Mutations in a helical minibinder and their predicted effects at the interface

The surface that the binder covers is mostly helical, with a short stretch of strand and a few loops, and it mixes aliphatic and aromatic side chains with charged ones. It belongs to an Actinomycetes protein containing a mycothiol-dependent maleylpyruvate isomerase metal-binding domain. The 64-residue binder lays two helices across it. All structures and effects on binding described here come from computation rather than experiment.

Target sequence: MLAQDGQRASSVLADRIATLAGEFDAIASRSRAATVDWLQGTRLPPSAVACHLLEECLIHGHDIATATGRSWPIQRHHALLAIERGVLPLIAALPPTALVNQDKAGSFRARFDLRLRGGGRTLMAFDRGSLTLGPGPAHDVDAHLSADPAALMLVFIGRQGITKPLLGGKLAAWGPRPWKLARMLTAISPP

Starting binder: DDDFEDLVFSIIRELIKEIPSIVNASRFFDDDDDDDFDDEINDLVLIVIIVLSHYFNRFDFLRS

The two are predicted to dock like this:
Amino acid sequence: MLAQDGQRASSVLADRIATLAGEFDAIASRSRAATVDWLQGTRLPPSAVACHLLEECLIHGHDIATATGRSWPIQRHHALLAIERGVLPLIAALPPTALVNQDKAGSFRARFDLRLRGGGRTLMAFDRGSLTLGPGPAHDVDAHLSADPAALMLVFIGRQGITKPLLGGKLAAWGPRPWKLARMLTAISPP
Amino acid sequence: DDDFEDLVFSIIRELIKEIPSIVNASRFFDDDDDDDFDDEINDLVLIVIIVLSHYFNRFDFLRS
Repeated sequence: MLAQDGQRASSVLADRIATLAGEFDAIASRSRAATVDWLQGTRLPPSAVACHLLEECLIHGHDIATATGRSWPIQRHHALLAIERGVLPLIAALPPTALVNQDKAGSFRARFDLRLRGGGRTLMAFDRGSLTLGPGPAHDVDAHLSADPAALMLVFIGRQGITKPLLGGKLAAWGPRPWKLARMLTAISPP
Repeated sequence: DDDFEDLVFSIIRELIKEIPSIVNASRFFDDDDDDDFDDEINDLVLIVIIVLSHYFNRFDFLRS
């Protein structure tokens, strides 16, 4: 392929996204099912699947903006919806072992109080290859994590390390055993 | 429930419409002839197209 074809191929791909945006309006107006088949037979309400699509759009839009040198900040409210109404319900609907890397989890056991800024609090409980979610506020936890939702999302997908968000105040961790949060990051296998 | 889905779909719609603008604007201001840069952008855009097509097929099948 010639260099000219590569540049036009990118323009063609951008035009295809614009076309898909128009088609989305038609599809969105017709969605009425109580649940949808999601990952490997998991059943989720259409609202949770829509929030997972929102997450995908935020992540991939961020990647394109970064690669092209454009500012495209993820709004806190959008990240909150994606996490609280998409990701957390997905974790709750999956078997406890589904999002835990069994080889890396080992005997890891921890309880975390996840505090999403602008949102709610969630107990995250790890027990040797299992991850379960509980209501907040959490008691008897190893650590509290206060997180900007957009920063947490970018860390979860491996786009950022934790150092810059911690130094910038986007993440804050405290409690009796806050170092366990680093093990949590290696134990989770994002969907 | 329908109101929440409408809100989420409106956010997604705006995000999807922004992506073509970002891609097209970068081509006007990119003076580099670096083929690796163009290939990276094309790969990222293709990922978006694949993801959107996958989700739209999921939602569209619910009509039947």

Mutations are always in the binder. Each mutant is built from and compared with the baseline, the best design so far, which is initially the starting binder.

What Glu18Val, Val23His and Leu52Ile do together is sharply reduce predicted binding. In the baseline, Glu18 hydrogen-bonds to target Trp72, while Val23 and Leu52 touch target Ala14 and Leu20, respectively. Valine's side chain cannot make that bond, but the mutant has no reliable placement, so the cause remains uncertain.

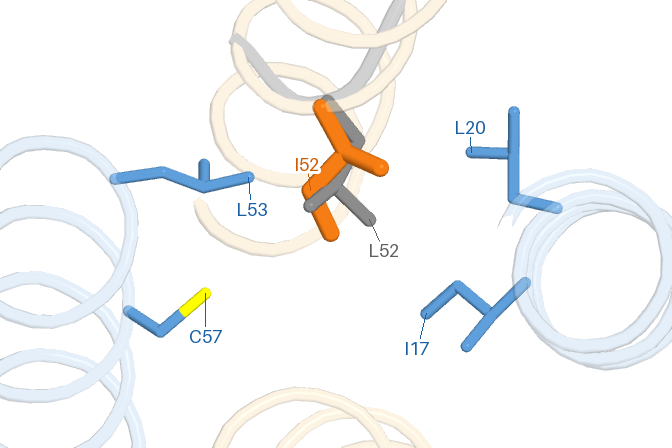
Leu52Ile near target Ile17, Leu20, Leu53 and Cys57, with the old side chain gray, the new one orange and target residues blue. Here and below, any dashes link polar atoms that lie close in one sampled model; the text goes by what most predictions agree on, which may be fewer bonds.

Relative to the baseline, Arg27Gln, Asn42Leu and Phe59Leu make the modelled interaction neither appreciably stronger nor weaker. Leu42 gives up hydrogen bonds to target Gly6 and Ser10, and Leu59 keeps target Val49 but loses Ile27 and Ala50. New bonds may compensate, linking binder Gln27 to target Ser10 and binder Asp38 to target Arg8. The baseline stays.

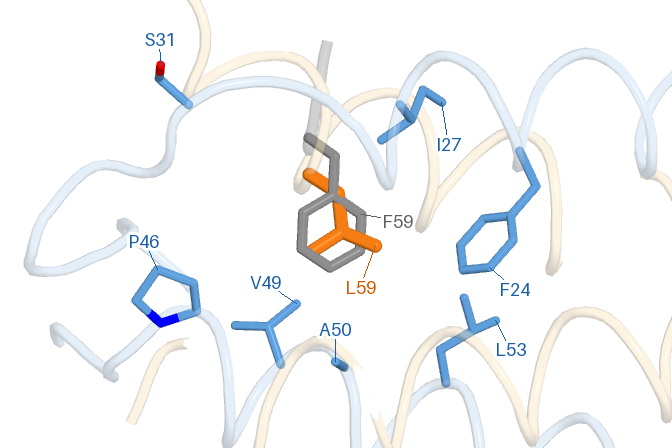
Phe59Leu among target Ile27, Pro46, Val49 and Ala50.

Val8Ile, His54Lys and Phe56Lys raise predicted affinity, and this mutant becomes the baseline. The larger Ile8 retains target Ala50 and Cys51 and also reaches Leu54 and Leu81. Lys56 trades nonpolar contact with target Leu20 and Phe24 for a salt bridge to Glu23, while position 54 has no lasting partner before or after. Fuller packing and charge pairing are both plausible contributors.

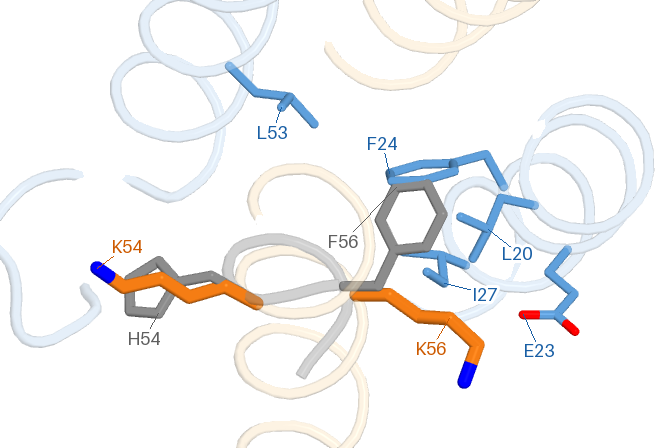
Phe56Lys and His54Lys, with target Leu20, Glu23, Phe24 and Ile27.

With Glu5Val, Phe9Ala and Arg58Phe in place, the binder is predicted to underperform the baseline. Val5 loses hydrogen bonds to target Ser31 and Ser47. Where Phe9 covers target Phe24, Ala28 and Ala50, alanine only grazes Phe24, probably leaving a gap. Phe58 exchanges a hydrogen bond to the backbone of target Asp37 for contact with Val36 and Val49.

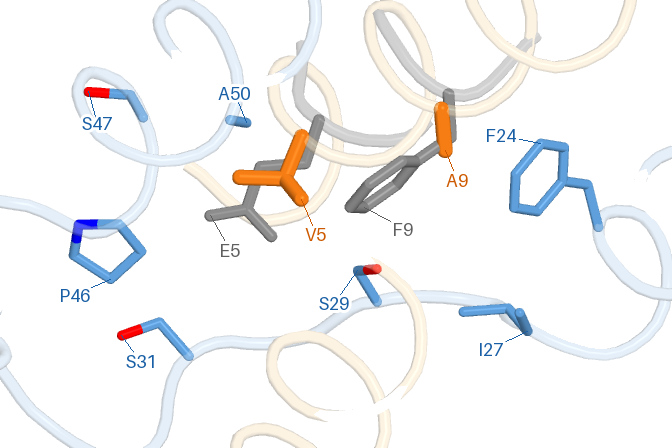
Glu5Val and Phe9Ala near target Phe24, Ser31, Ser47 and Ala50.

The joint effect of Phe4Tyr, Phe9Leu and Tyr55Ser is to reduce computed binding. Tyr4 gains a hydrogen bond to target Arg85 but leaves Ser47 and Cys51. Leu9 no longer reaches target Phe24, and Ser55 loses target Trp38 and Val49. The new bond apparently cannot offset the loss of aromatic packing.

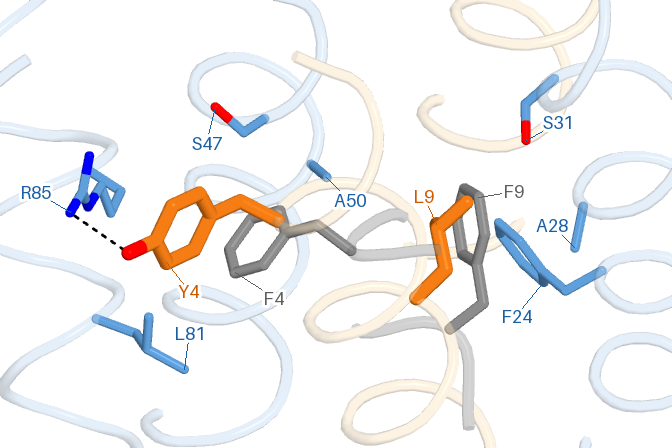
Phe4Tyr and Phe9Leu with target Phe24, Ala28, Leu81 and Arg85.

Compared with the baseline, Glu5Arg, Ile8Phe and Phe9Gly make the predicted interaction weaker. Arg5 puts a positive charge near target Arg32. Gly9 has no steady partner, and Phe8 takes over the vacated patch at target Phe24 and Ala28, abandoning Cys51, Leu54 and Leu81. Binder Phe4 also shifts, so filling one site seems to empty another.

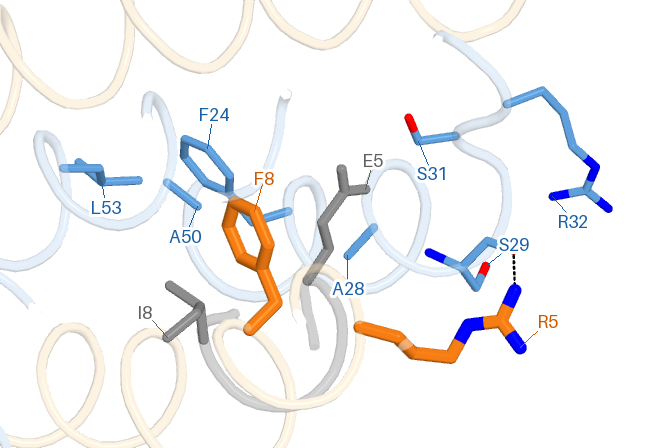
Ile8Phe and Glu5Arg near target Phe24, Ala28, Ser29 and Arg32.

Asp2Leu, Ile19Lys and Val51Thr greatly lower expected affinity. In the baseline, Asp2 pairs with target Arg32, Ile19 lies against target Ile17 and Ile64, and Val51 meets target Glu56. Burying lysine between isoleucines is likely to be costly, although no dependable model of the complex is available to confirm this.

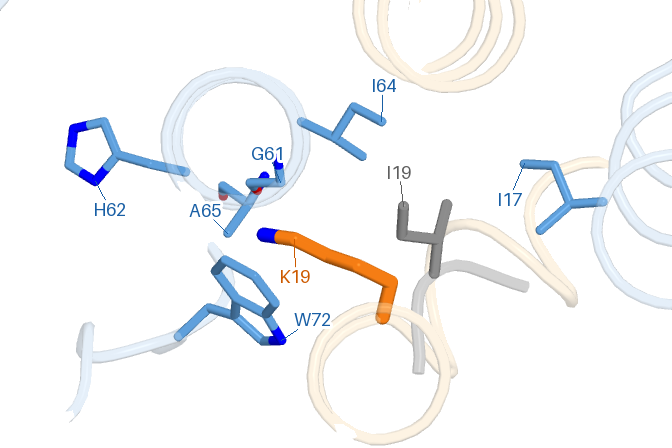
Ile19Lys, laid onto the earlier design's pose, beside target Ile17, Gly61 and Ile64.

Carrying Glu18Tyr, Arg27Glu and Tyr55Phe, the binder falls far below the baseline in predicted binding. The original residues respectively hydrogen-bond to target Trp72, touch target Ser10, and rest against target Trp38, Val49 and Leu53. The mutant cannot be positioned with confidence, so its contacts offer no explanation.

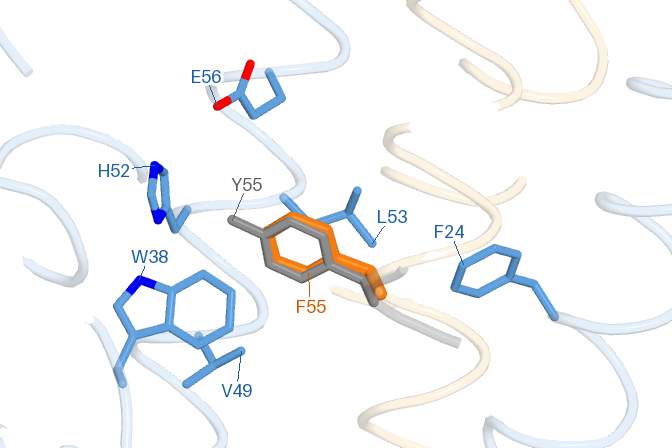
Tyr55Phe among target Trp38, Val49, His52 and Leu53.

What Phe9Ala, Tyr55His and Arg58Gln do is cut predicted binding severely. They shrink the side chains that meet target Phe24 and Trp38, including the arginine bonded to the backbone of target Asp37. Weakened anchoring of both helices is plausible, but the bound arrangement is too uncertain to interpret.

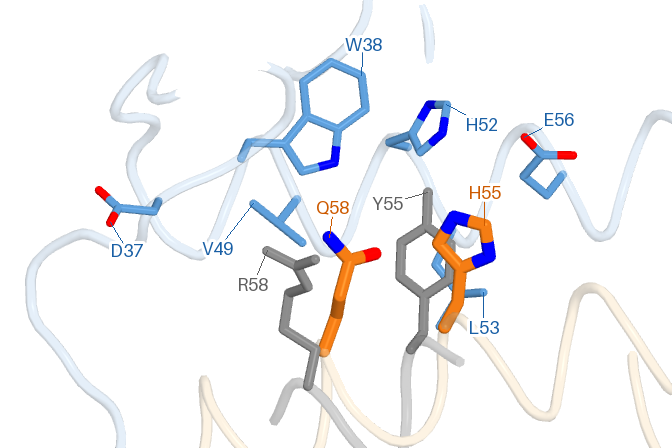
Tyr55His and Arg58Gln near target Asp37, Trp38 and His52.

Relative to the baseline, Arg13Val, Lys17Asn and Leu44Tyr leave the modelled interaction about as strong. Val13 loses the salt bridge to target Asp25 but touches Phe24, position 17 still only brushes target Ala21, and Tyr44 swaps target Ile64 for Ala67. New salt bridges from binder Glu5 and Asp6 to target Arg32 may balance the loss. These mutations are not retained.

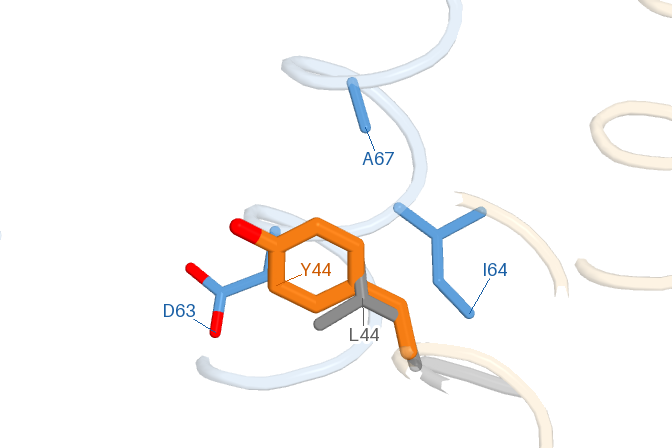
Leu44Tyr beside target Asp63, Ile64 and Ala67.

Ile22Thr, Asp43Glu and Leu46His lower computed affinity. The smaller, more polar Thr22 keeps target Arg70 and gains Ala65, but loses Thr68 and Trp72. This seems the likeliest cost, since position 43 remains without a stable partner and His46 makes fuller contact with target Leu13.

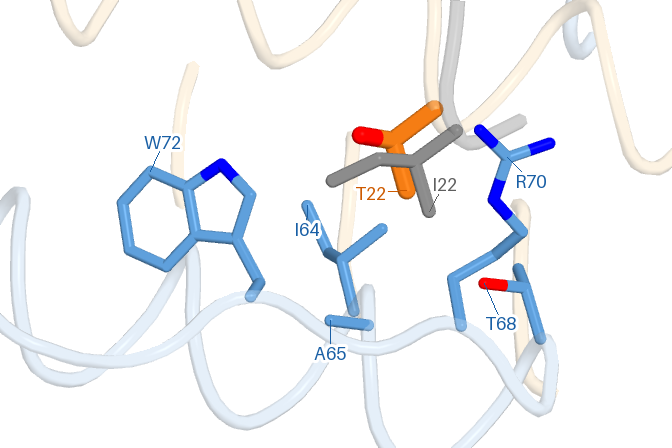
Ile22Thr among target Ala65, Thr68, Arg70 and Trp72.

With Glu5Ala, Ile22Val and Leu52Gly in place, the binder is expected to underperform the baseline. It adopts a different pose, carrying position 22 from target Thr68, Arg70 and Trp72 over to Phe24 and Ala28. Ala5 and Gly52 merely skim the surface. Losing the hydrogen bonds of Glu5 and the bulk of Leu52 may remove what holds the original orientation.

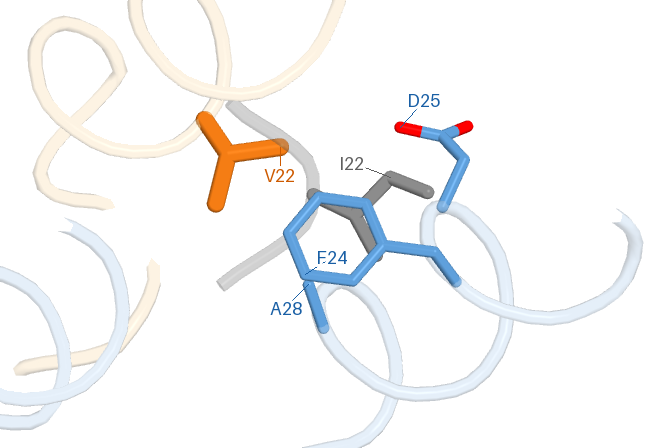
Ile22Val near target Phe24, Asp25 and Ala28, with the old binder laid onto the new pose.

The net effect of Phe9Leu, Ile41Asn and Leu46Asp is a large reduction in predicted binding. Leu9 keeps target Ala28 but loses Phe24 and Ala50, and Asn41 scarcely reaches target Ala67 and Thr68. Asp46 sets a charge against target Leu13. Each change plausibly worsens the match to a largely nonpolar surface.

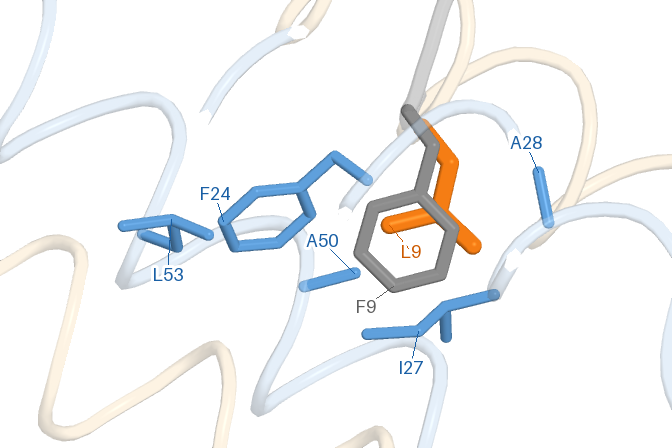
Phe9Leu with target Phe24, Ala28 and Ala50.

Compared with the baseline, Arg58Phe, Leu62Asn and Ser64Val make the predicted interaction stronger, and all are carried forward. Phe58 gives up arginine's hydrogen bond but spreads across target Val36, Asp37, Trp38 and Val49. Asn62 keeps target Val36 while losing Ala33, and Val64 only brushes target Arg30 and Arg32. The ring probably suits this patch, and its earlier appearance in a weaker mutant may reflect the accompanying Glu5Val and Phe9Ala, though neither mutant isolates it.

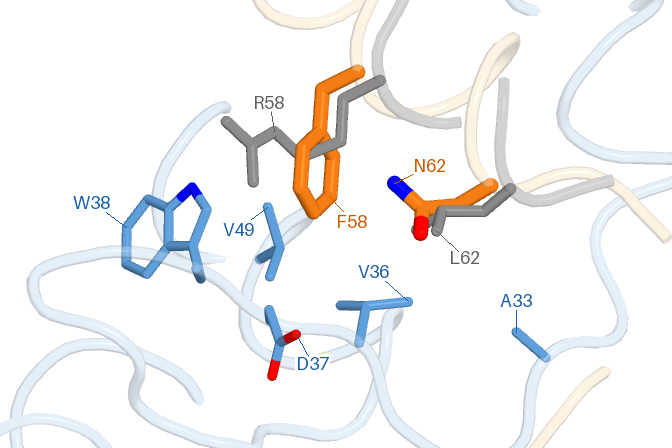
Arg58Phe and Leu62Asn beside target Ala33, Val36, Trp38 and Val49.

Against this new baseline, Phe4Leu, Val45Ala and Leu52Tyr lower predicted affinity steeply. Leu4 loses target Cys51 and Leu81, whereas Ala45 still touches target Leu13. Tyr52 leaves target Leu20 and Phe24 for Cys57, suggesting that its larger, polar-tipped ring fits the leucine site poorly.

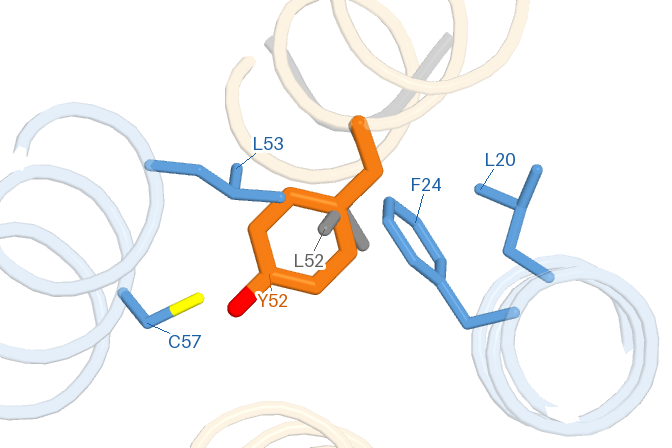
Leu52Tyr among target Leu20, Phe24, Leu53 and Cys57.

With Ile8Leu, Asn42Ile and Leu44Ala, the binder trails the baseline by a wide margin in computed binding. Leu8 gains target Ser47 but loses Leu54 and Leu81, which suggests that branching matters as well as size. Ile42 disengages from target Leu13, and Ala44 retains only a trace of leucine's contact with target Asp63 and Ile64.

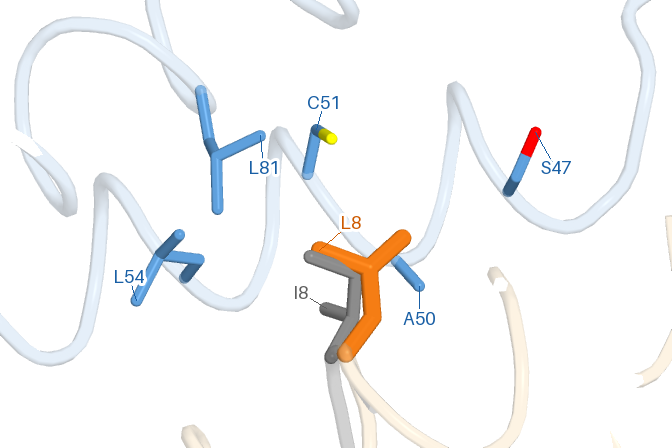
Ile8Leu near target Ser47, Cys51, Leu54 and Leu81.

What Asp32Met, Phe37Asp and Ile41Trp do is reduce modelled binding. Position 32 has no persistent partner in either form, Asp37 loses a faint touch on target Ala67, and Trp41 keeps target Thr68 but not Ala67. Poorer coverage of that alanine may contribute, as may the lost hydrogen bond from binder Arg27 to target Ser10.

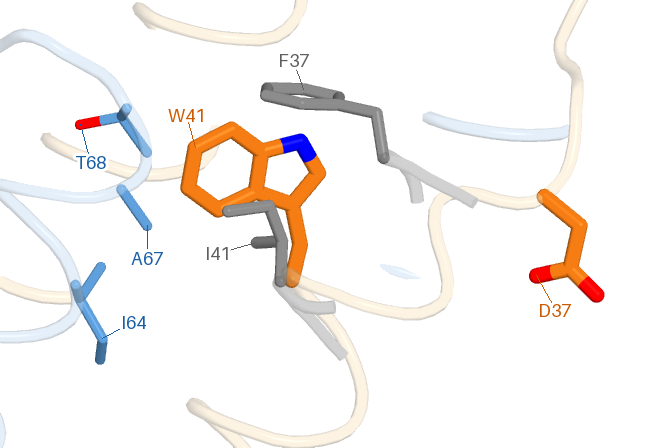
Ile41Trp and Phe37Asp with target Ile64, Ala67 and Thr68.

The best design overall combines Val8Ile, His54Lys, Phe56Lys, Arg58Phe, Leu62Asn and Ser64Val. It is predicted to bind far better than the starting binder, and its interface is modelled with confidence.

Final binder: DDDFEDLIFSIIRELIKEIPSIVNASRFFDDDDDDDFDDEINDLVLIVIIVLSKYKNFFDFNRV

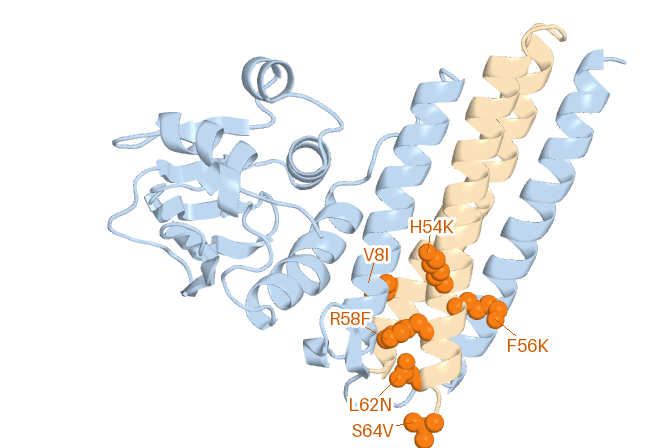
The final complex, with the target pale blue, the binder pale orange and side chains that differ from the start as orange spheres.

The predictions favor closely fitted hydrophobic side chains along both helices, although grouped mutations make each individual preference an inference. On the binder's first helix, they favor Phe4 and Ile8 against target Cys51 and Leu81, Phe9 over target Phe24, and isoleucines at 19 and 22 beside target Ile17 and Trp72, respectively. On the second, they favor aliphatic residues at 41 and 44 along target Asp63 to Thr68, leucine at 52 against target Leu20, and Tyr55 and Phe58 around target Trp38 and Val49.

The favored polar residues include binder Glu18, bonded to target Trp72, and binder Lys56 near target Glu23, although their salt bridge is absent from the final model. The predictions argue against shrinking the rings at binder positions 9 and 55, replacing leucine at 52, putting polar groups at 19, 22 or 41, and bringing positive charge close to target Arg32.